# Editing a nanobody against dynein light chain roadblock

The target was dynein light chain roadblock from Cunninghamellaceae.

Target sequence: MVSVSVEIEETIKRISGRKGVKGVIIMNHSGQTIRTTMEPERTKEYALQYSPLVKQSQSTVSALDEENDLTFLRIRTKKHEVMIAPNEEYVLLVIQNPAETVQS

Starting nanobody, numbered sequentially rather than by an antibody scheme: QVQLVETGGGLVQPGGSLKLSCAASGSISSFVTVGWYRQAPGKQRELVATMRSSGRTYSEDSVKGRFTISRDNAKNTVYLQMNSLKPEDTAVYYCNALDLLSLFEEYWGQGTQVTVSS

All structures and effects on binding were computed predictions, not measurements.

## Round 1: R56→Y

The starting design served as the first baseline. Its CDR2 residue R56, salt-bridged to target D69 and E88, became tyrosine. With R56→Y, engagement with the target was predicted to be severely impaired. No reliable pose emerged, plausibly because a neutral ring could not replace a positive charge between those carboxylates. R56 stayed.

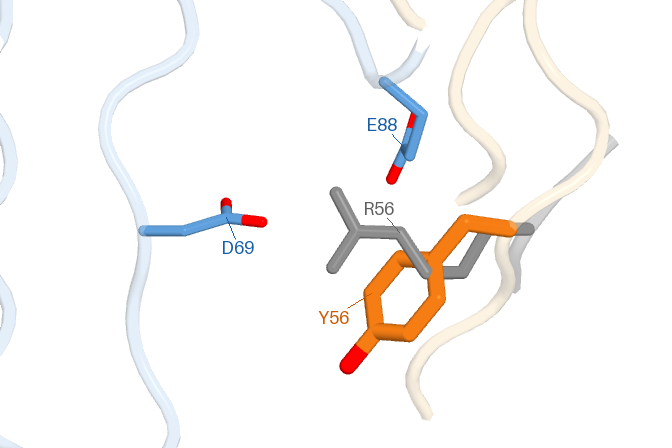
R56→Y beside target D69 and E88, with the old side chain gray, the new one orange and target residues blue. Here and below, any dashes link polar atoms that lie close in one sampled model; the text counts only contacts that most of the models share.

## Round 2: S54→R

Nearby in CDR2, S54, which only grazed target E88, became arginine. The variant kept roughly the baseline's predicted affinity. R54 lay against target E7 in a salt bridge and hydrogen-bonded to the backbone of target V2, but the cost of ordering a long, flexible side chain may have cancelled the benefit. The edit was not carried forward.

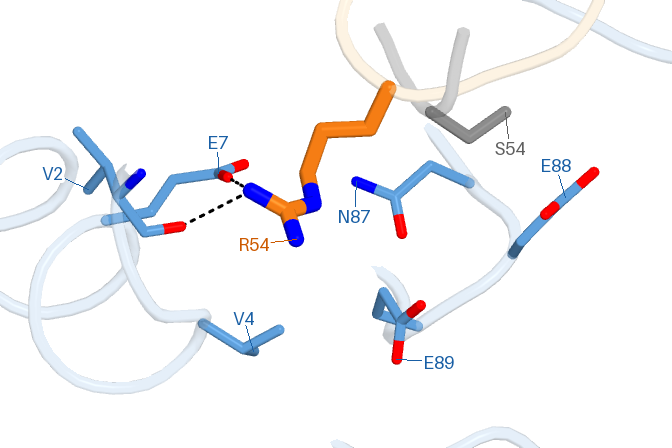
S54→R with target V2, E7 and E88.

## Round 3: L101→D and L103→G

In CDR3, L101, resting on target R14, became aspartate, while L103, lying against target R18, V21 and M83, became glycine. The pair was flagged as probably far looser than the baseline and was dropped. The complex could not be modelled with confidence. Stripping away the hydrophobic side chain at 103 was a plausible cause, though this round could not separate the edits.

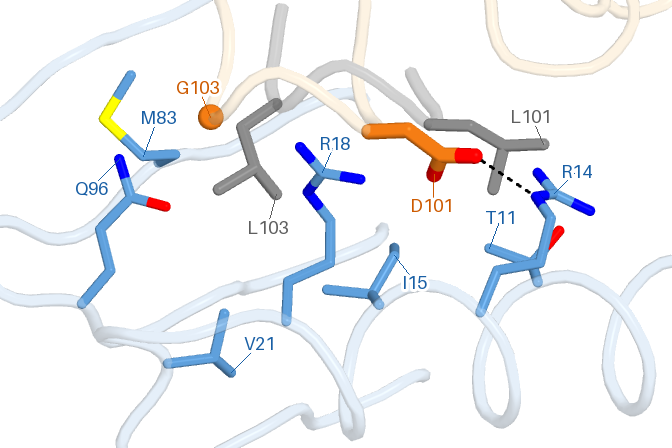
L101→D and L103→G with target R14, R18, V21 and M83.

## Round 4: L103→M

Binder L103, in its niche among target R18, V21 and M83, became methionine. In the modelled complex, this made the binder less sticky, so leucine remained. M103 still met target R18 and V21 but lost M83, suggesting that branched leucine fitted the niche better than a straight, flexible chain of similar size.

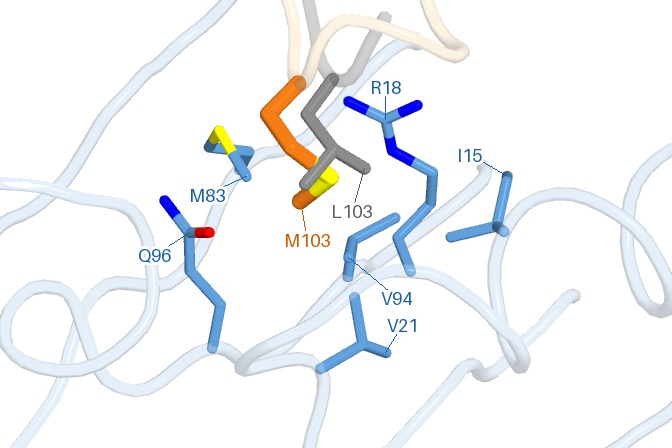
L103→M with target R18, V21 and M83.

## Round 5: R56→S and L98→A

Binder R56, the partner of target D69 and E88, became serine, and CDR3 L98, which leaned on target F72, became alanine. Per the model, the pair probably lowered affinity sharply, and neither edit was kept. There was no dependable pose to inspect. Lost charge pairing, lost hydrophobic contact or both could have been responsible.

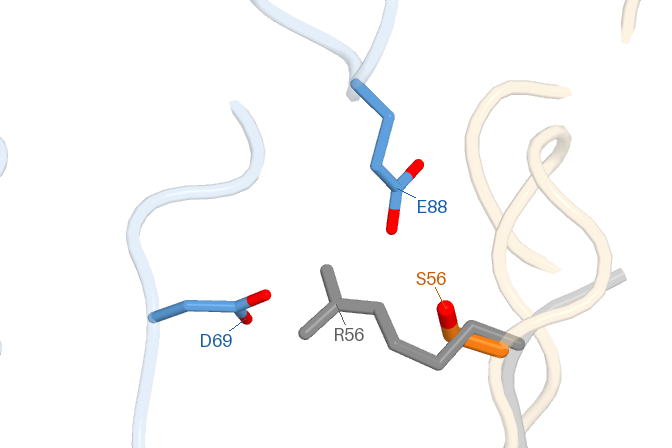
R56→S, laid onto the earlier design's pose, with target D69 and E88.

## Round 6: F104→Y

F104 in CDR3 sat on target F72, M83 and A85, and the edit to tyrosine added only a hydroxyl. The predicted grip loosened greatly, so F104 stayed. The binder could not be placed with confidence, perhaps because burying a polar group on this nonpolar patch was costly.

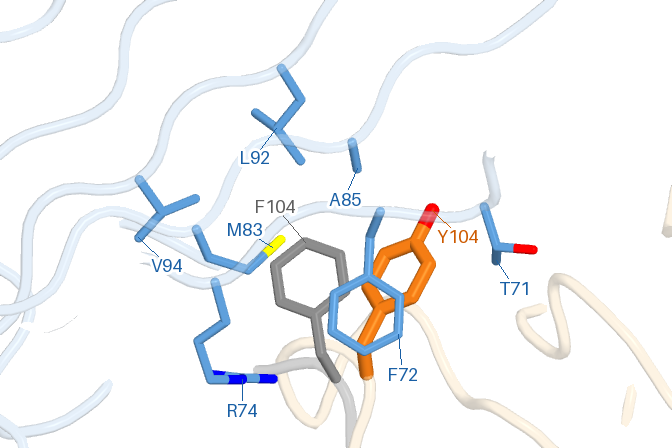
F104→Y with target F72, M83 and A85.

## Round 7: S30→T and F104→L

S30 in CDR1, which had no consistent target contact, became threonine, while binder F104, over target F72, M83 and A85, became leucine. With these edits, engagement was expected to be badly impaired, and both were discarded. No trustworthy pose resulted. Suspicion fell on the loss of the broad aromatic ring, although neither edit was tested alone.

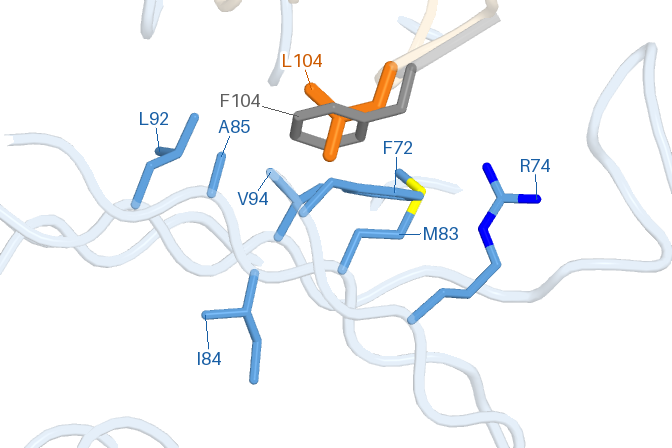
F104→L with target F72, M83 and A85.

## Round 8: Y58→W

Y58 in CDR2, which just brushed target E67, became tryptophan. The variant gained predicted affinity and became the baseline. W58 hydrogen-bonded to target E67, and elsewhere binder L103 picked up contact with target Q96. The indole NH probably reached the carboxylate with better geometry than the tyrosine hydroxyl had.

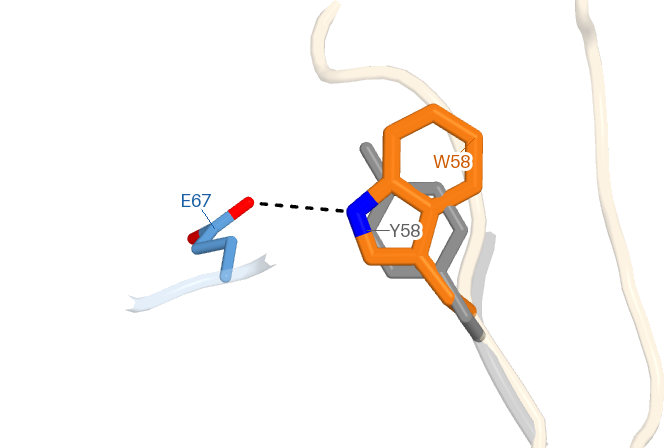
Y58→W with target E67.

## Round 9: S54→R

In the W58 baseline, binder S54 hydrogen-bonded to target E88, and it was again changed to arginine. The prediction marked this variant as probably indistinguishable from the baseline, so serine stayed. R54 gave up that bond to pack against target E7 and form a salt bridge with it, apparently an even trade.

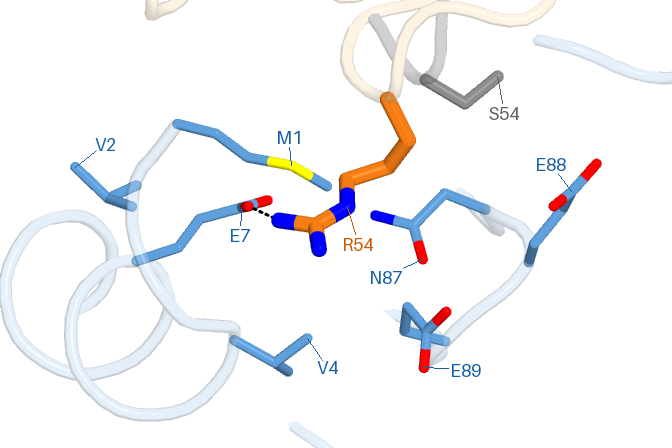
S54→R with target V2, E7 and E88.

## Round 10: R56→H and L103→K

Binder R56, paired with target D69 and E88, became histidine, and binder L103, touching target R18, V21, M83 and Q96, became lysine. In the computation, these edits left the binder far less sticky, and both were dropped. No convincing pose was found. Either could have hurt: histidine is shorter than arginine and mostly neutral, while lysine would bring a positive charge to a largely nonpolar niche beside target R18.

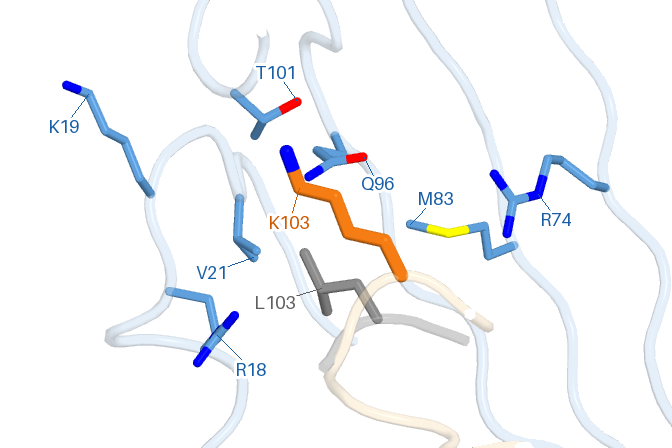
L103→K, laid onto the earlier design's pose, with target R18, V21, M83 and Q96.

## Round 11: V32→S and R52→V

V32 in CDR1, resting on target T71, became serine. R52 in CDR2 became valine; it had also touched target T71, salt-bridged to D69 and hydrogen-bonded to the backbone of P86. According to the model, the pair probably cut affinity steeply, and the baseline stood. The pose was too uncertain to read. Valine could not have reproduced the arginine's polar bonds, but a contribution from V32→S could not be excluded.

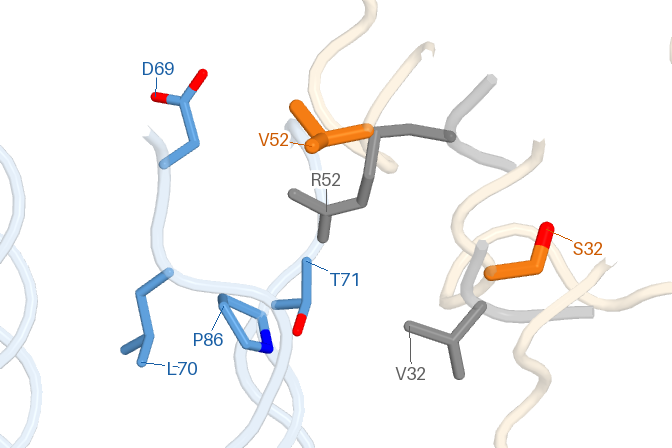
V32→S and R52→V with target D69, T71 and P86.

## Round 12: S54→R and L101→D

Binder S54, hydrogen-bonded to target E88, became arginine. Binder L101, which lay on target R14 and made a backbone hydrogen bond to target R18, became aspartate. The computed grip tightened, and both edits joined W58 in the baseline.

D101 kept the leucine's contacts and added a salt bridge to target R14. Binder R54 engaged target E7 and the backbone of V2, and binder L103 gained contact with target I15. Since S54→R alone had been neutral, the aspartate's charge pairing probably supplied the gain, possibly with help from R54. In hindsight, this pointed to L103→G as the likelier problem in round 3.

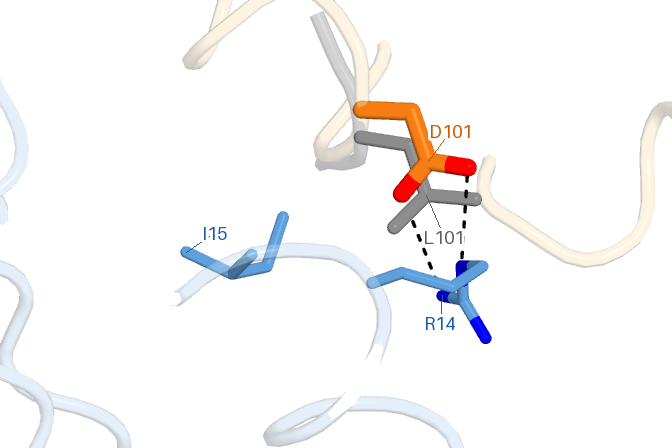
L101→D with target R14 and I15.

## Round 13: D101→T

Binder D101, salt-bridged to target R14, became threonine. On taking this edit, the binder was predicted to engage the target less well, so D101 stayed. T101 kept the packing on target R14 and the backbone bond to R18, but not the salt bridge. Binder L100 gained contact with target T11, while binder L103 lost target I15 and binder F104 lost a backbone hydrogen bond to target R74. With both leucine and threonine trailing aspartate, negative charge appeared to be what counted here.

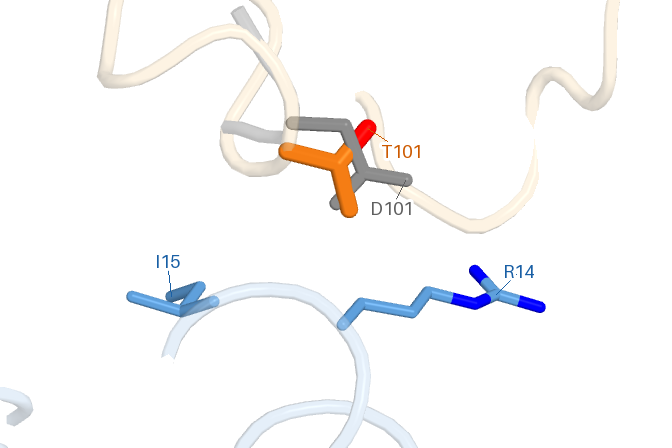
D101→T with target R14 and I15.

## Round 14: R54→V and F104→Y

Binder R54, bonded to target E7 and V2, became valine. Binder F104, seated on target F72, M83 and A85 with a backbone bond to R74, became tyrosine. The variant lost a great deal of predicted affinity and was set aside.

V54 only skimmed target E88. Y104 stayed on the same patch and also reached target T71, but lost the bond to R74. Binder R52 let go of target T71 and P86, and binder L103 traded target V21 for V94. Given round 6, the hydroxyl was the likelier cause, perhaps by shifting how the binder sat.

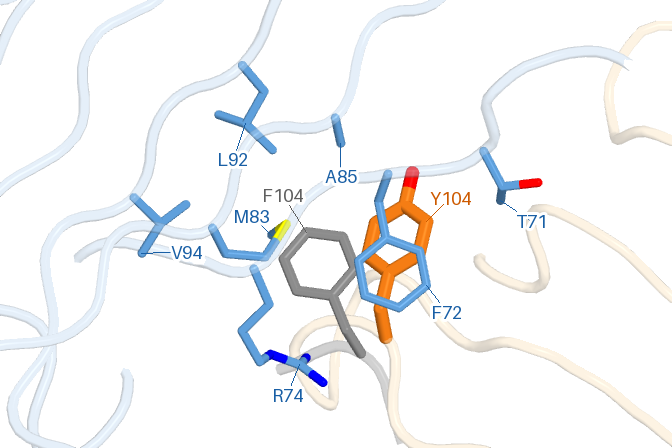
F104→Y with target T71, F72, R74, M83 and A85.

## Round 15: R52→E

Binder R52, which held target D69, T71 and the backbone of P86, became glutamate. By the model's estimate, this charge reversal probably lowered affinity drastically, and arginine was retained. E52 sat close to target D69, so repulsion presumably replaced the salt bridge. New contacts from binder T33 to target T71 and from binder R54 to target N87 did not compensate.

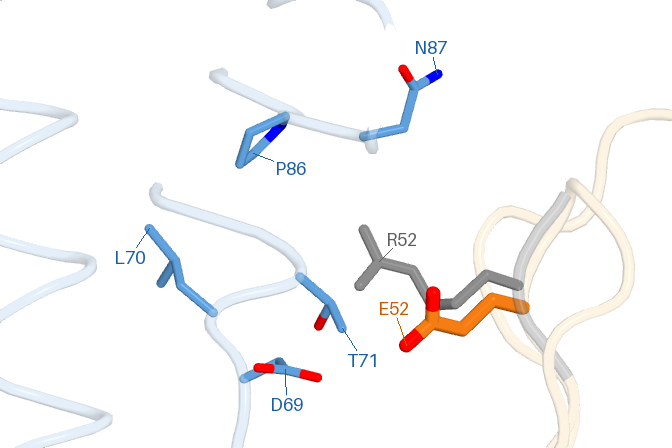
R52→E with target D69, T71, P86 and N87.

## Round 16: F104→V

Binder F104, covering target F72, M83 and A85, was shortened to valine. The modelled grip slackened severely, and the edit was rejected. No credible pose remained. Valine was probably too small to cover the patch, in line with the result for the leucine-containing variant in round 7.

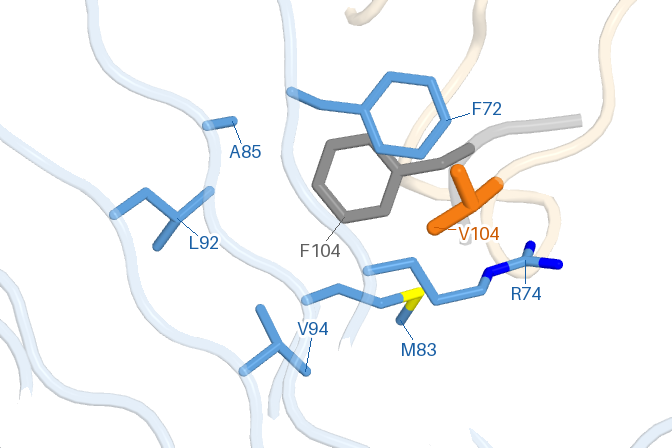
F104→V with target F72, M83 and A85.

## Round 17: L100→F

L100 in CDR3, tucked against target I15 and L92, became phenylalanine. The prediction flagged it as probably much looser than the baseline, so leucine stayed. F100 kept those neighbours and added target T11, while binder R54 gained target N87. The contacts did not explain the loss, though the rigid ring may have fitted awkwardly.

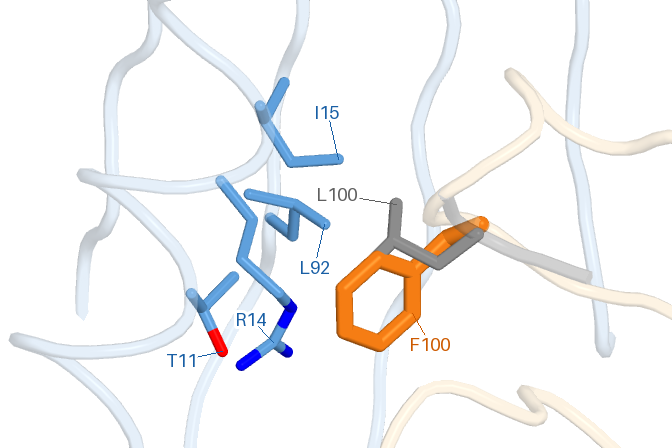
L100→F with target T11, I15 and L92.

## Round 18: R54→S and W58→Y

Binder R54, engaging target E7 and V2, and binder W58, bonded to target E67, reverted to their starting residues while D101 remained. In the predicted complex, this rendered the binder less sticky, and the baseline was kept. S54 and Y58 made only glancing contact with target E88 and E67 respectively, and binder T33 settled on target T71. The earlier single edits suggested that losing W58 mattered more.

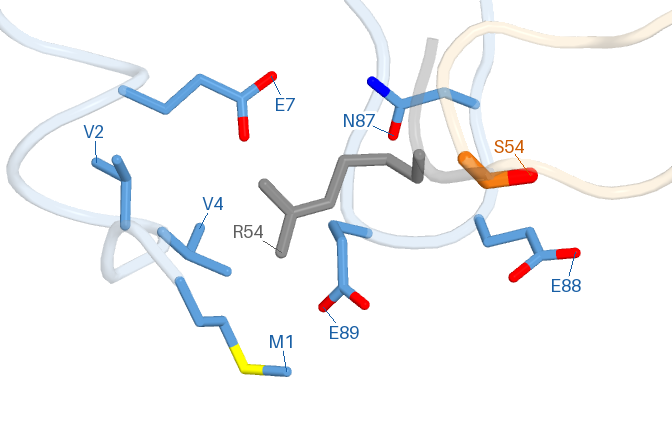
R54→S with target V2, E7 and E88.

## The design with S54→R, Y58→W and L101→D

The best design overall was the baseline set in round 12: QVQLVETGGGLVQPGGSLKLSCAASGSISSFVTVGWYRQAPGKQRELVATMRSRGRTWSEDSVKGRFTISRDNAKNTVYLQMNSLKPEDTAVYYCNALDLDSLFEEYWGQGTQVTVSS

It was predicted to bind far better than the starting nanobody, although confidence in its modelled interface was only moderate.

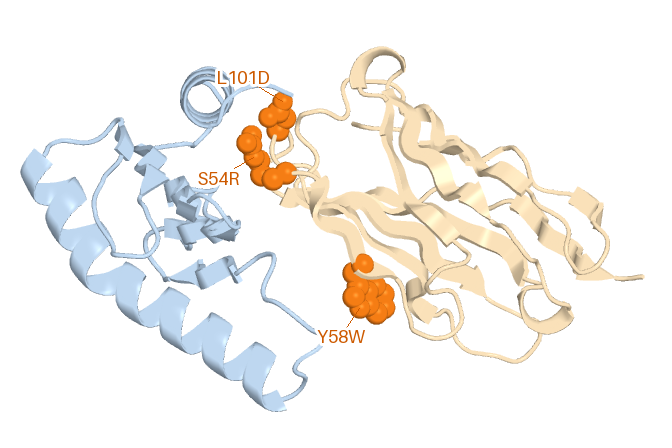
The whole final complex, with the target pale blue, the binder pale orange and the side chains from S54→R, Y58→W and L101→D as orange spheres.

## What this target wants from a binder

The predictions favored closely fitted hydrophobic side chains in CDR3: phenylalanine at 104 on target F72, M83 and A85, leucine at 103 among target I15, R18, V21, M83 and Q96, and leucine at 100 against target I15 and L92. Binder L98 also touched target F72 but was never edited alone. Beside this core, they favored aspartate at 101 to pair with target R14.

In CDR2, they favored arginines at 52 and 56, facing target D69 and E88, and tryptophan at 58 as a hydrogen-bond donor to target E67. Binder position 54 was more permissive, with serine and arginine faring alike when compared directly.

The predictions argued against removing or reversing the positive charge at 52 or 56, shrinking or hydroxylating the ring at 104, enlarging 100 to phenylalanine, and replacing leucine at 103, even with methionine. Extra contacts alone did not ensure better predicted binding, which appeared to depend on matched charges around a well-fitted nonpolar core.